# Substitutions in a minibinder against a Leptospira monooxygenase

The target is an antibiotic biosynthesis monooxygenase from Leptospira.

Target sequence: MIVIVSSYKVLEEKIEEFKRVSAEMAKESLETEEGVLRLDVLQGDGDAARFLFIEAYKSEAARKKHLETPQFVSWRRAVPEWFSQGSTSIQYLPIQTDLQK

Starting binder sequence: MTEVEKKYMAVYEAKVRALLEDYKENGTPEDMPKVRRAAVDIALDLSDDYAEKPAGGDPVEGVSFTFDIINSMVALVNAV

In silico complex, binder last:
Amino acid sequence: MIVIVSSYKVLEEKIEEFKRVSAEMAKESLETEEGVLRLDVLQGDGDAARFLFIEAYKSEAARKKHLETPQFVSWRRAVPEWFSQGSTSIQYLPIQTDLQK
Amino acid sequence: MTEVEKKYMAVYEAKVRALLEDYKENGTPEDMPKVRRAAVDIALDLSDDYAEKPAGGDPVEGVSFTFDIINSMVALVNAV
């Protein structure tokens, strides 16, 4: 299992577009990719321009396949012009998660 | 970063700096969305070229490098 936590911050005028594009990509991946176990798109409650993605993949191969999908390619081509700060993606070790059941 | 990635980053930063100098001399604040789009398009083109090389990285390395380039773009734009 591969767990990634990604953080983004976007321009104020692009918050709604980022939400829509990101939610559409996540929904498509969860519906069509067996290897995508979780793709949560979260918005900061105290900072509406801040977003957190919680990503879980069955394997490294599943993650590689996700990055090549049309919906991810569309997302990564569209959203970076909306970033107001540098993004981060950090891999985590799952110590306890509901995905292990 | 690998030596190959350093070369791509240097090319990228030079292109974006030239774009920002033109903006400073000839642009208005209303042009900034187009400047950002242009900088992102340069990043995507370089990342695609990097990924197509025989010595290029796997998909994970390619996407990671794309976002490293975009983070450099954001830093350069914010310094304007």

All structures and binding outcomes here are computed predictions, with no experimental measurements behind them.

## Arginine 37 to valine

Binder Arg37, in helix 2, forms a salt bridge with target Glu81 and hydrogen-bonds to the backbone of target Arg77. When valine is introduced, the predicted complex is far weaker.

The variant cannot be placed reliably on the target, so there are no contacts to interpret. Valine's branched side chain may suit this helix poorly. The starting design remains the baseline.

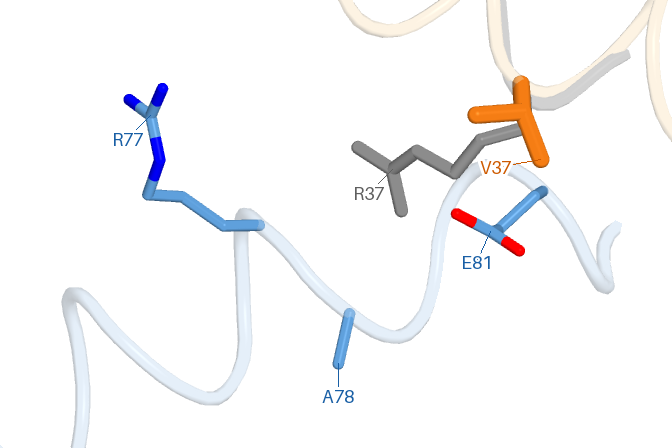
Arginine 37 to valine, with the old side chain in gray, the new one in orange, and target Arg77, Ala78 and Glu81 in blue. The close-ups each come from a single predicted structure, whose polar contacts are dashed; the description keeps to bonds found in a majority of the models.

## Arginine 36 to tyrosine

Next door, binder Arg36 rests against target Leu11 and hydrogen-bonds to the target backbone at Glu81 and Phe83. The computed verdict on tyrosine: strongly destabilizing for binding.

Tyr36 touches Glu81 and keeps the bond to Phe83, but loses Leu11 and the bond to Glu81. Binder Arg37 also loses its backbone bond. A rigid ring probably cannot reproduce arginine's reach and spread of hydrogen-bond donors.

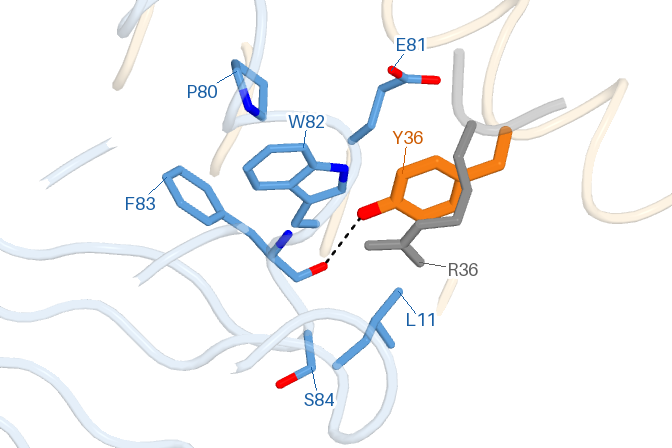
Arginine 36 to tyrosine, near target Leu11, Glu81 and Phe83.

## Asparagine 71 to glutamine

Binder Asn71, in helix 3, lies against target Gly86 and hydrogen-bonds to the backbone of target Ser87. With glutamine, predicted affinity for the target worsens.

Gln71 keeps the Gly86 contact but loses the hydrogen bond. The extra methylene likely carries the same amide group out of alignment.

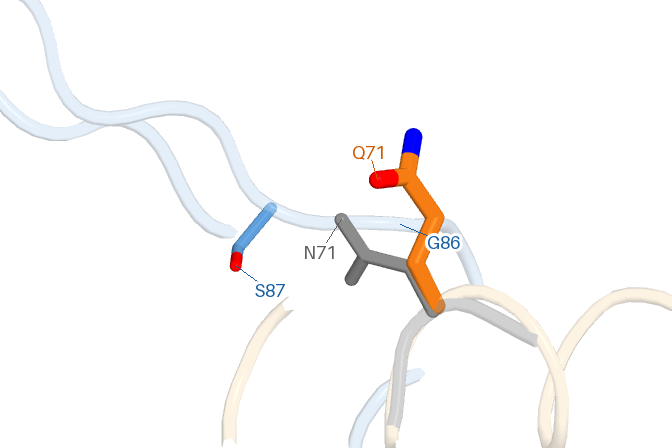
Asparagine 71 to glutamine, beside target Gly86 and Ser87.

## Isoleucine 70 to tryptophan

Binder Ile70, in helix 3, makes nonpolar contact with target Pro80 and Phe83. The tryptophan variant has lower modelled affinity than the baseline.

Trp70 adds target Trp75 and Arg76 to those partners, and binder Phe67 reaches target Tyr8. However, binder Pro59, Val60 and Val63 lose target Glu68, Leu67 and Phe72, respectively. The bulky ring may lever the start of the helix away.

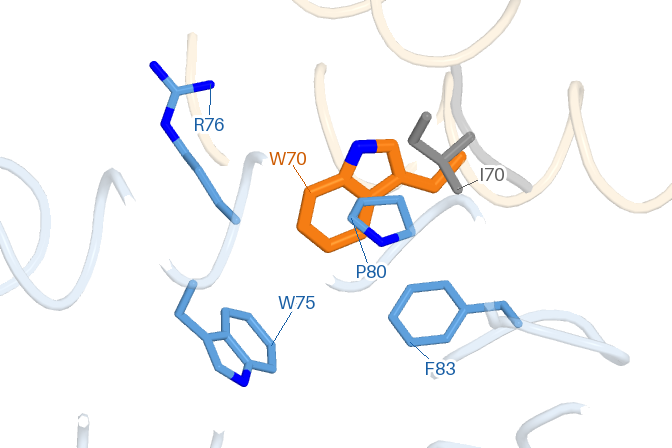
Isoleucine 70 to tryptophan, with target Trp75, Arg76, Pro80 and Phe83.

## Asparagine 71 to lysine

Lysine now replaces binder Asn71, the partner of target Gly86 and Ser87. The takeaway is that predicted binding holds steady.

Lys71 preserves both the Gly86 contact and the bond to the Ser87 backbone. Set beside glutamine, this suggests that making the bond matters more than resembling asparagine. The baseline keeps Asn71.

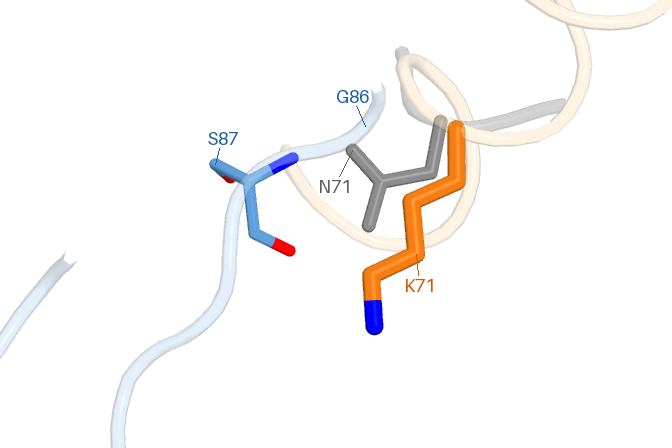
Asparagine 71 to lysine, beside target Gly86 and Ser87.

## Arginine 37 to glutamate

This substitution reverses the charge of binder Arg37, which pairs with target Glu81 and bonds to the backbone of target Arg77. The model reports improved binding to the target.

Glu37 only grazes the like-charged Glu81. Binder Arg36 loses its bond to that residue's backbone, and binder Asp58 loses its salt bridge to target Lys64, so the contacts do not explain the gain. The Arg37 salt bridge appears dispensable, and glutamate may suit the helix better than valine does. This variant becomes the baseline.

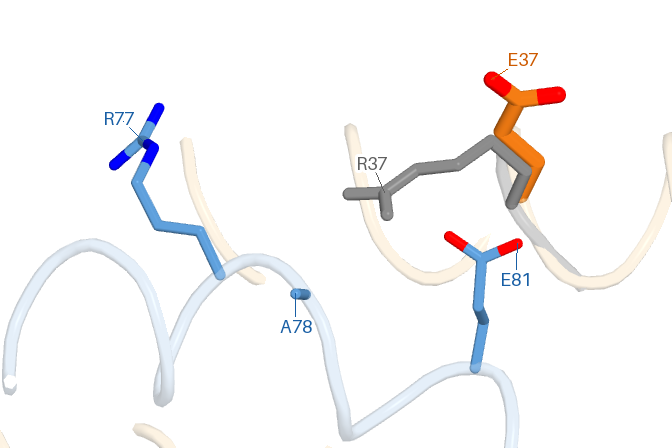
Arginine 37 to glutamate, with target Arg77, Ala78 and Glu81.

## Proline 59 to asparagine

Binder Pro59 begins helix 3 and leans on target Lys64 and Glu68. When asparagine is introduced, the complex is predicted to be much weaker.

Asn59 still touches Lys64 and gains hydrogen bonds to its backbone and to Glu68, while binder Asp58 recovers its salt bridge. These polar contacts may not repay the cost of shedding water and giving up a nonpolar side chain. Pro59 stays.

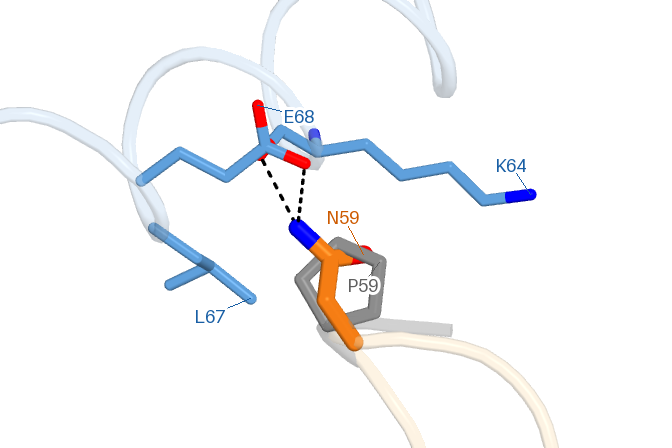
Proline 59 to asparagine, near target Lys64, Leu67 and Glu68.

## Aspartate 48 to phenylalanine

In this baseline, binder Asp48 on helix 2 makes only glancing contact with target Arg76 and Arg77. The predicted verdict on phenylalanine: destabilizing for binding.

Phe48 lies more fully against both arginines. That extra contact probably cannot replace a negative charge beside this positive patch.

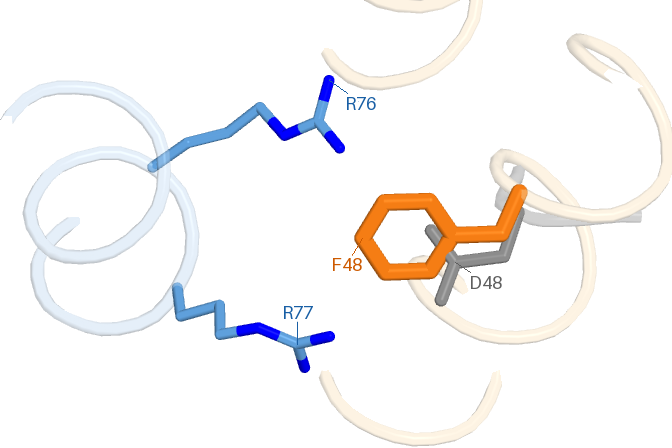
Aspartate 48 to phenylalanine, with target Arg76 and Arg77.

## Arginine 36 to methionine

Binder Arg36 currently touches target Leu11 and bonds to the backbone of target Phe83. With methionine, expected affinity for the target worsens sharply.

Met36 merely brushes target Glu81, and binder Val74 loses contact with Phe83. Methionine is long and flexible, but its side chain cannot donate a hydrogen bond, which likely contributes to the loss.

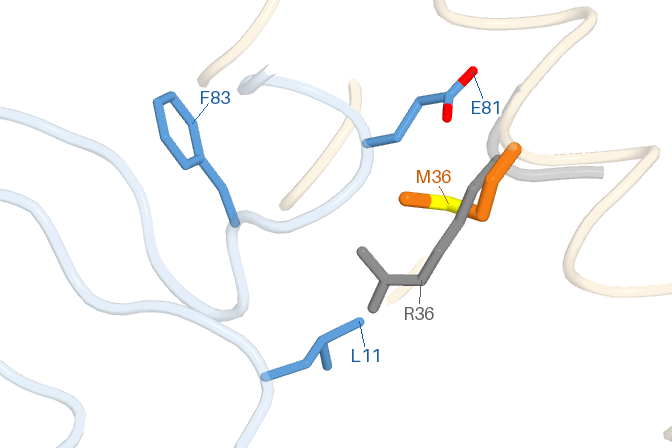
Arginine 36 to methionine, with target Leu11, Glu81 and Phe83.

## Valine 74 to tyrosine

Binder Val74, late in helix 3, sits against target Phe83 and Gln85. The tyrosine variant's computed affinity falls far below the baseline's.

No dependable bound arrangement emerges. One possible reason is that the large ring lacks room against this target loop.

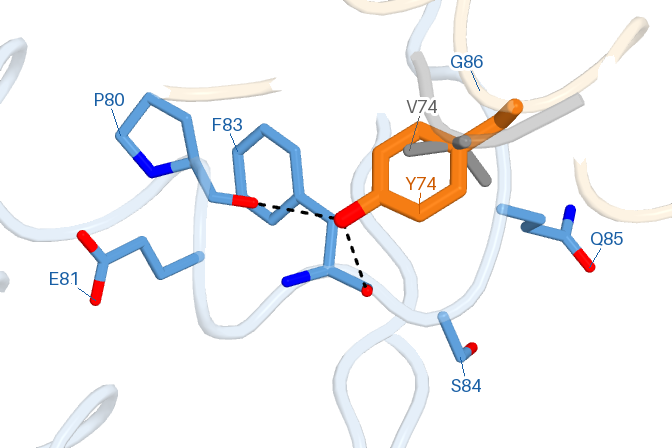
Valine 74 to tyrosine, near target Phe83, Ser84, Gln85 and Gly86.

## Arginine 36 to lysine

Lysine puts a different positive group in place of binder Arg36, which meets target Leu11 and the Phe83 backbone. The takeaway is that modelled binding deteriorates greatly.

Lys36 only skims target Leu11 and Glu81, the backbone bond disappears, and binder Val74 again loses target Phe83. With tyrosine and methionine also faring badly, the site seems to need arginine's flat guanidinium group, beyond charge or length alone.

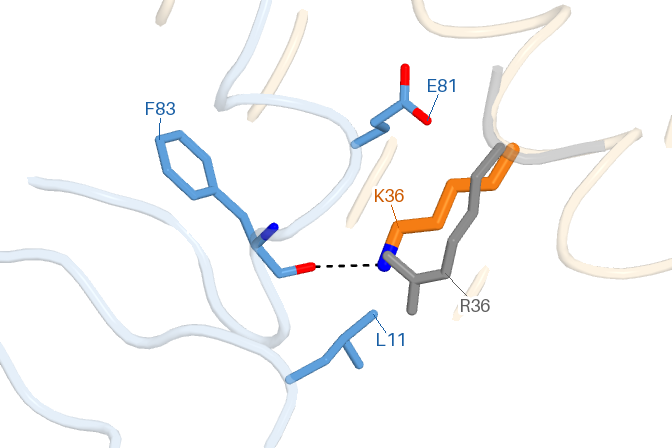
Arginine 36 to lysine, with target Leu11, Glu81 and Phe83.

## Threonine 66 to phenylalanine

Binder Thr66, midway along helix 3, touches target Arg76. For phenylalanine, the model returns improved binding.

Phe66 keeps Arg76 and extends to target Pro80. On helix 2, binder Arg36 regains its bond to the backbone of target Glu81, and binder Glu37 settles against that residue. The ring plausibly covers nonpolar surface that threonine cannot reach. Phe66 joins Glu37 in the baseline.

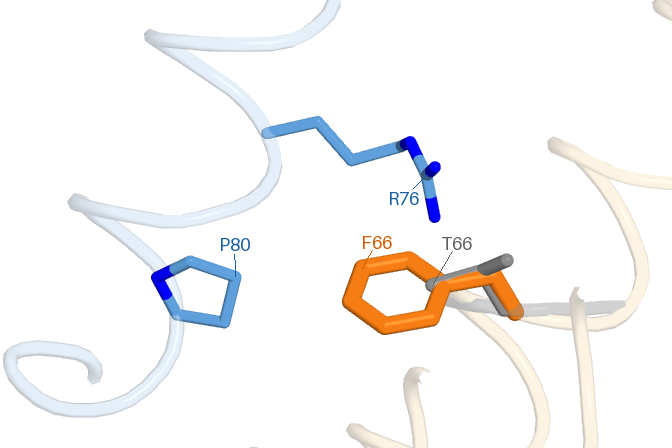
Threonine 66 to phenylalanine, beside target Arg76 and Pro80.

## Proline 54 to alanine

Binder Pro54, near the end of helix 2, has no lasting contact with the target. When alanine is introduced, the predicted complex is tighter.

Ala54 has no lasting contact either, although binder Arg36 now also rests against target Glu81. The effect is presumably indirect: removing proline's backbone constraint may let the helices sit more favorably. Ala54 is carried forward.

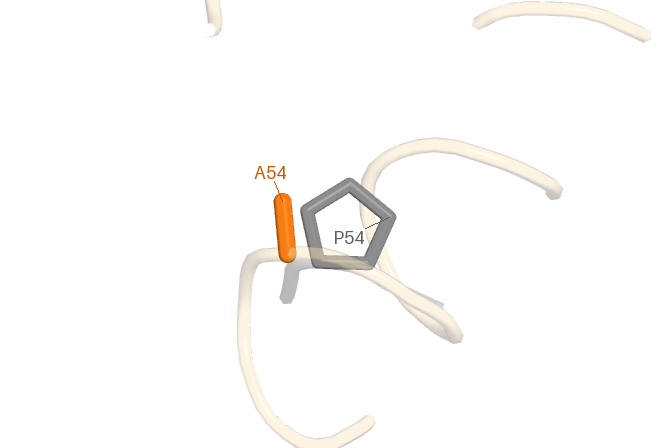
Proline 54 to alanine, with no target residue close enough to draw.

## Valine 40 to leucine

Binder Val40, in helix 2, fits against target Pro80 and Glu81. The modelled verdict on leucine: destabilizing for binding.

Leu40 keeps both partners, but binder Arg36 and Glu37 lose their close packing with Glu81. The longer side chain may act as a spacer that holds its neighbors away. Val40 stays.

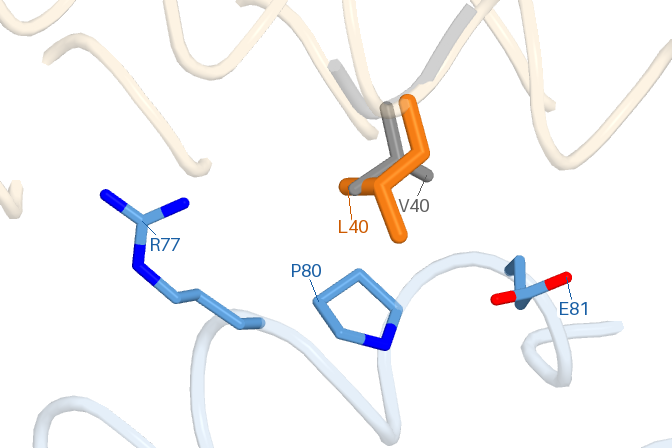
Valine 40 to leucine, with target Arg77, Pro80 and Glu81.

## Tyrosine 12 to phenylalanine

Binder Tyr12 lies in helix 1 and does not consistently touch the target. With phenylalanine, predicted affinity is maintained.

Phe12 also stays out of the interface, so the missing hydroxyl appears unimportant for binding. The baseline keeps Tyr12.

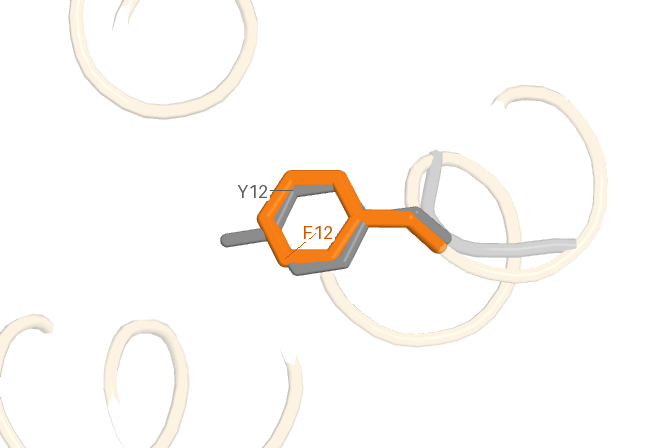
Tyrosine 12 to phenylalanine, with no target residue near enough to show.

## Proline 59 to isoleucine

Isoleucine replaces binder Pro59, which contacts target Lys64 and Glu68. This variant's expected affinity roughly matches the baseline's.

Ile59 keeps both contacts and adds target Leu67. In exchange, binder Val60 loses target Arg63, and binder Asp58 loses the Lys64 salt bridge it makes in the current baseline. Compared with asparagine, the result suggests that nonpolar character matters more here than proline's ring. The substitution is not kept.

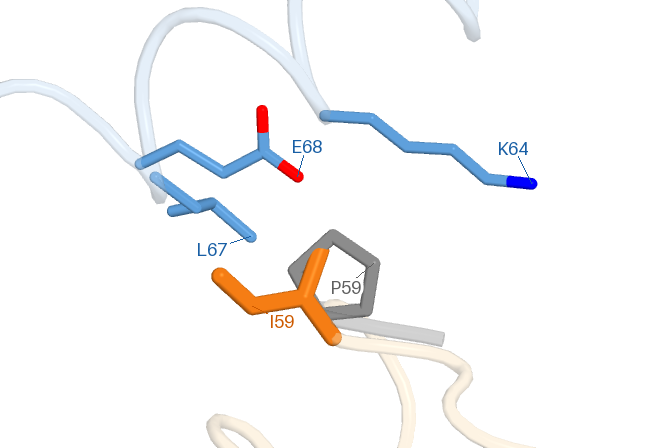
Proline 59 to isoleucine, near target Lys64, Leu67 and Glu68.

## Alanine 54 to histidine

Binder Ala54, which has no regular partner on the target, becomes histidine. The takeaway is that computed binding holds steady.

His54 finds no regular partner either. This fits the idea that the earlier gain comes from removing proline rather than from anything special about alanine. Ala54 stays.

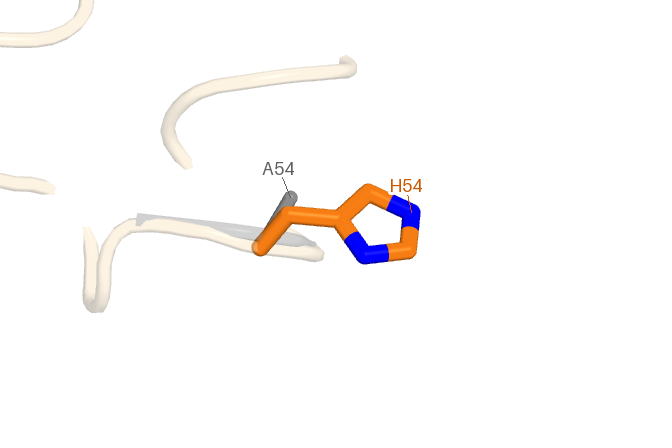
Alanine 54 to histidine, with no target residue within drawing range.

## Aspartate 58 to asparagine

Binder Asp58, in the loop before helix 3, forms a salt bridge with target Lys64. For asparagine, the model reports essentially unaltered binding.

The neutral Asn58 makes only faint contact with Lys64. The salt bridge therefore seems to add little, perhaps because water competes for both charges. The baseline keeps Asp58.

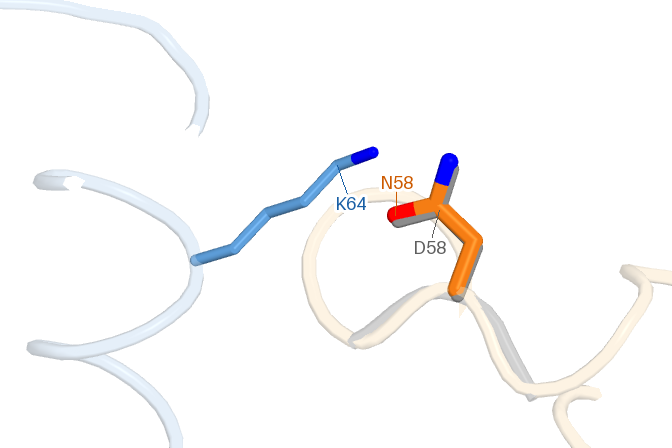
Aspartate 58 to asparagine, beside target Lys64.

## The resulting design

The best design carries arginine 37 to glutamate, threonine 66 to phenylalanine and proline 54 to alanine. It is predicted to bind far better than the start, and its interface is modelled with confidence.

Final binder sequence: MTEVEKKYMAVYEAKVRALLEDYKENGTPEDMPKVREAAVDIALDLSDDYAEKAAGGDPVEGVSFFFDIINSMVALVNAV

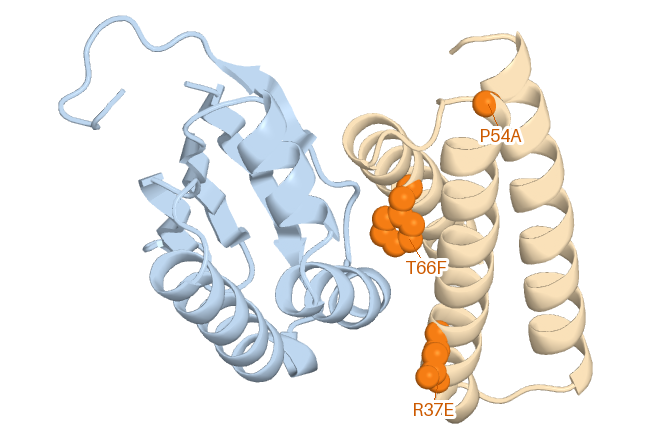
The whole final complex, with the target in pale blue, the binder in pale orange and the side chains that differ from the start as orange spheres.

## What this target wants from a binder

The predictions favor a nonpolar face along binder helix 3. Pro59, Val60 and Val63 cover the target around Lys64, Leu67 and Phe72, while binder Phe66, Phe67, Ile70 and Val74 cover target Trp75, Arg76, Pro80 and Phe83. An aromatic ring is favored at binder position 66, moderate size at 70 and 74, and a nonpolar residue at 59.

They also favor hydrogen bonds to the target backbone. Binder position 36 calls for arginine, and position 71 for a side chain that bonds to target Ser87, as asparagine and lysine do. Binder Asn78 bonds to target Ser84, though its importance is untested.

Elsewhere on binder helix 2, the predictions prefer glutamate at 37, compact valine at 40, aspartate at 48 near target Arg76, and alanine or histidine over proline at 54. They argue against replacing Arg36, putting valine at 37, or adding bulk at 40, 48, 70 and 74. Extra contacts alone do not ensure better predicted binding, especially when neighboring residues lose theirs.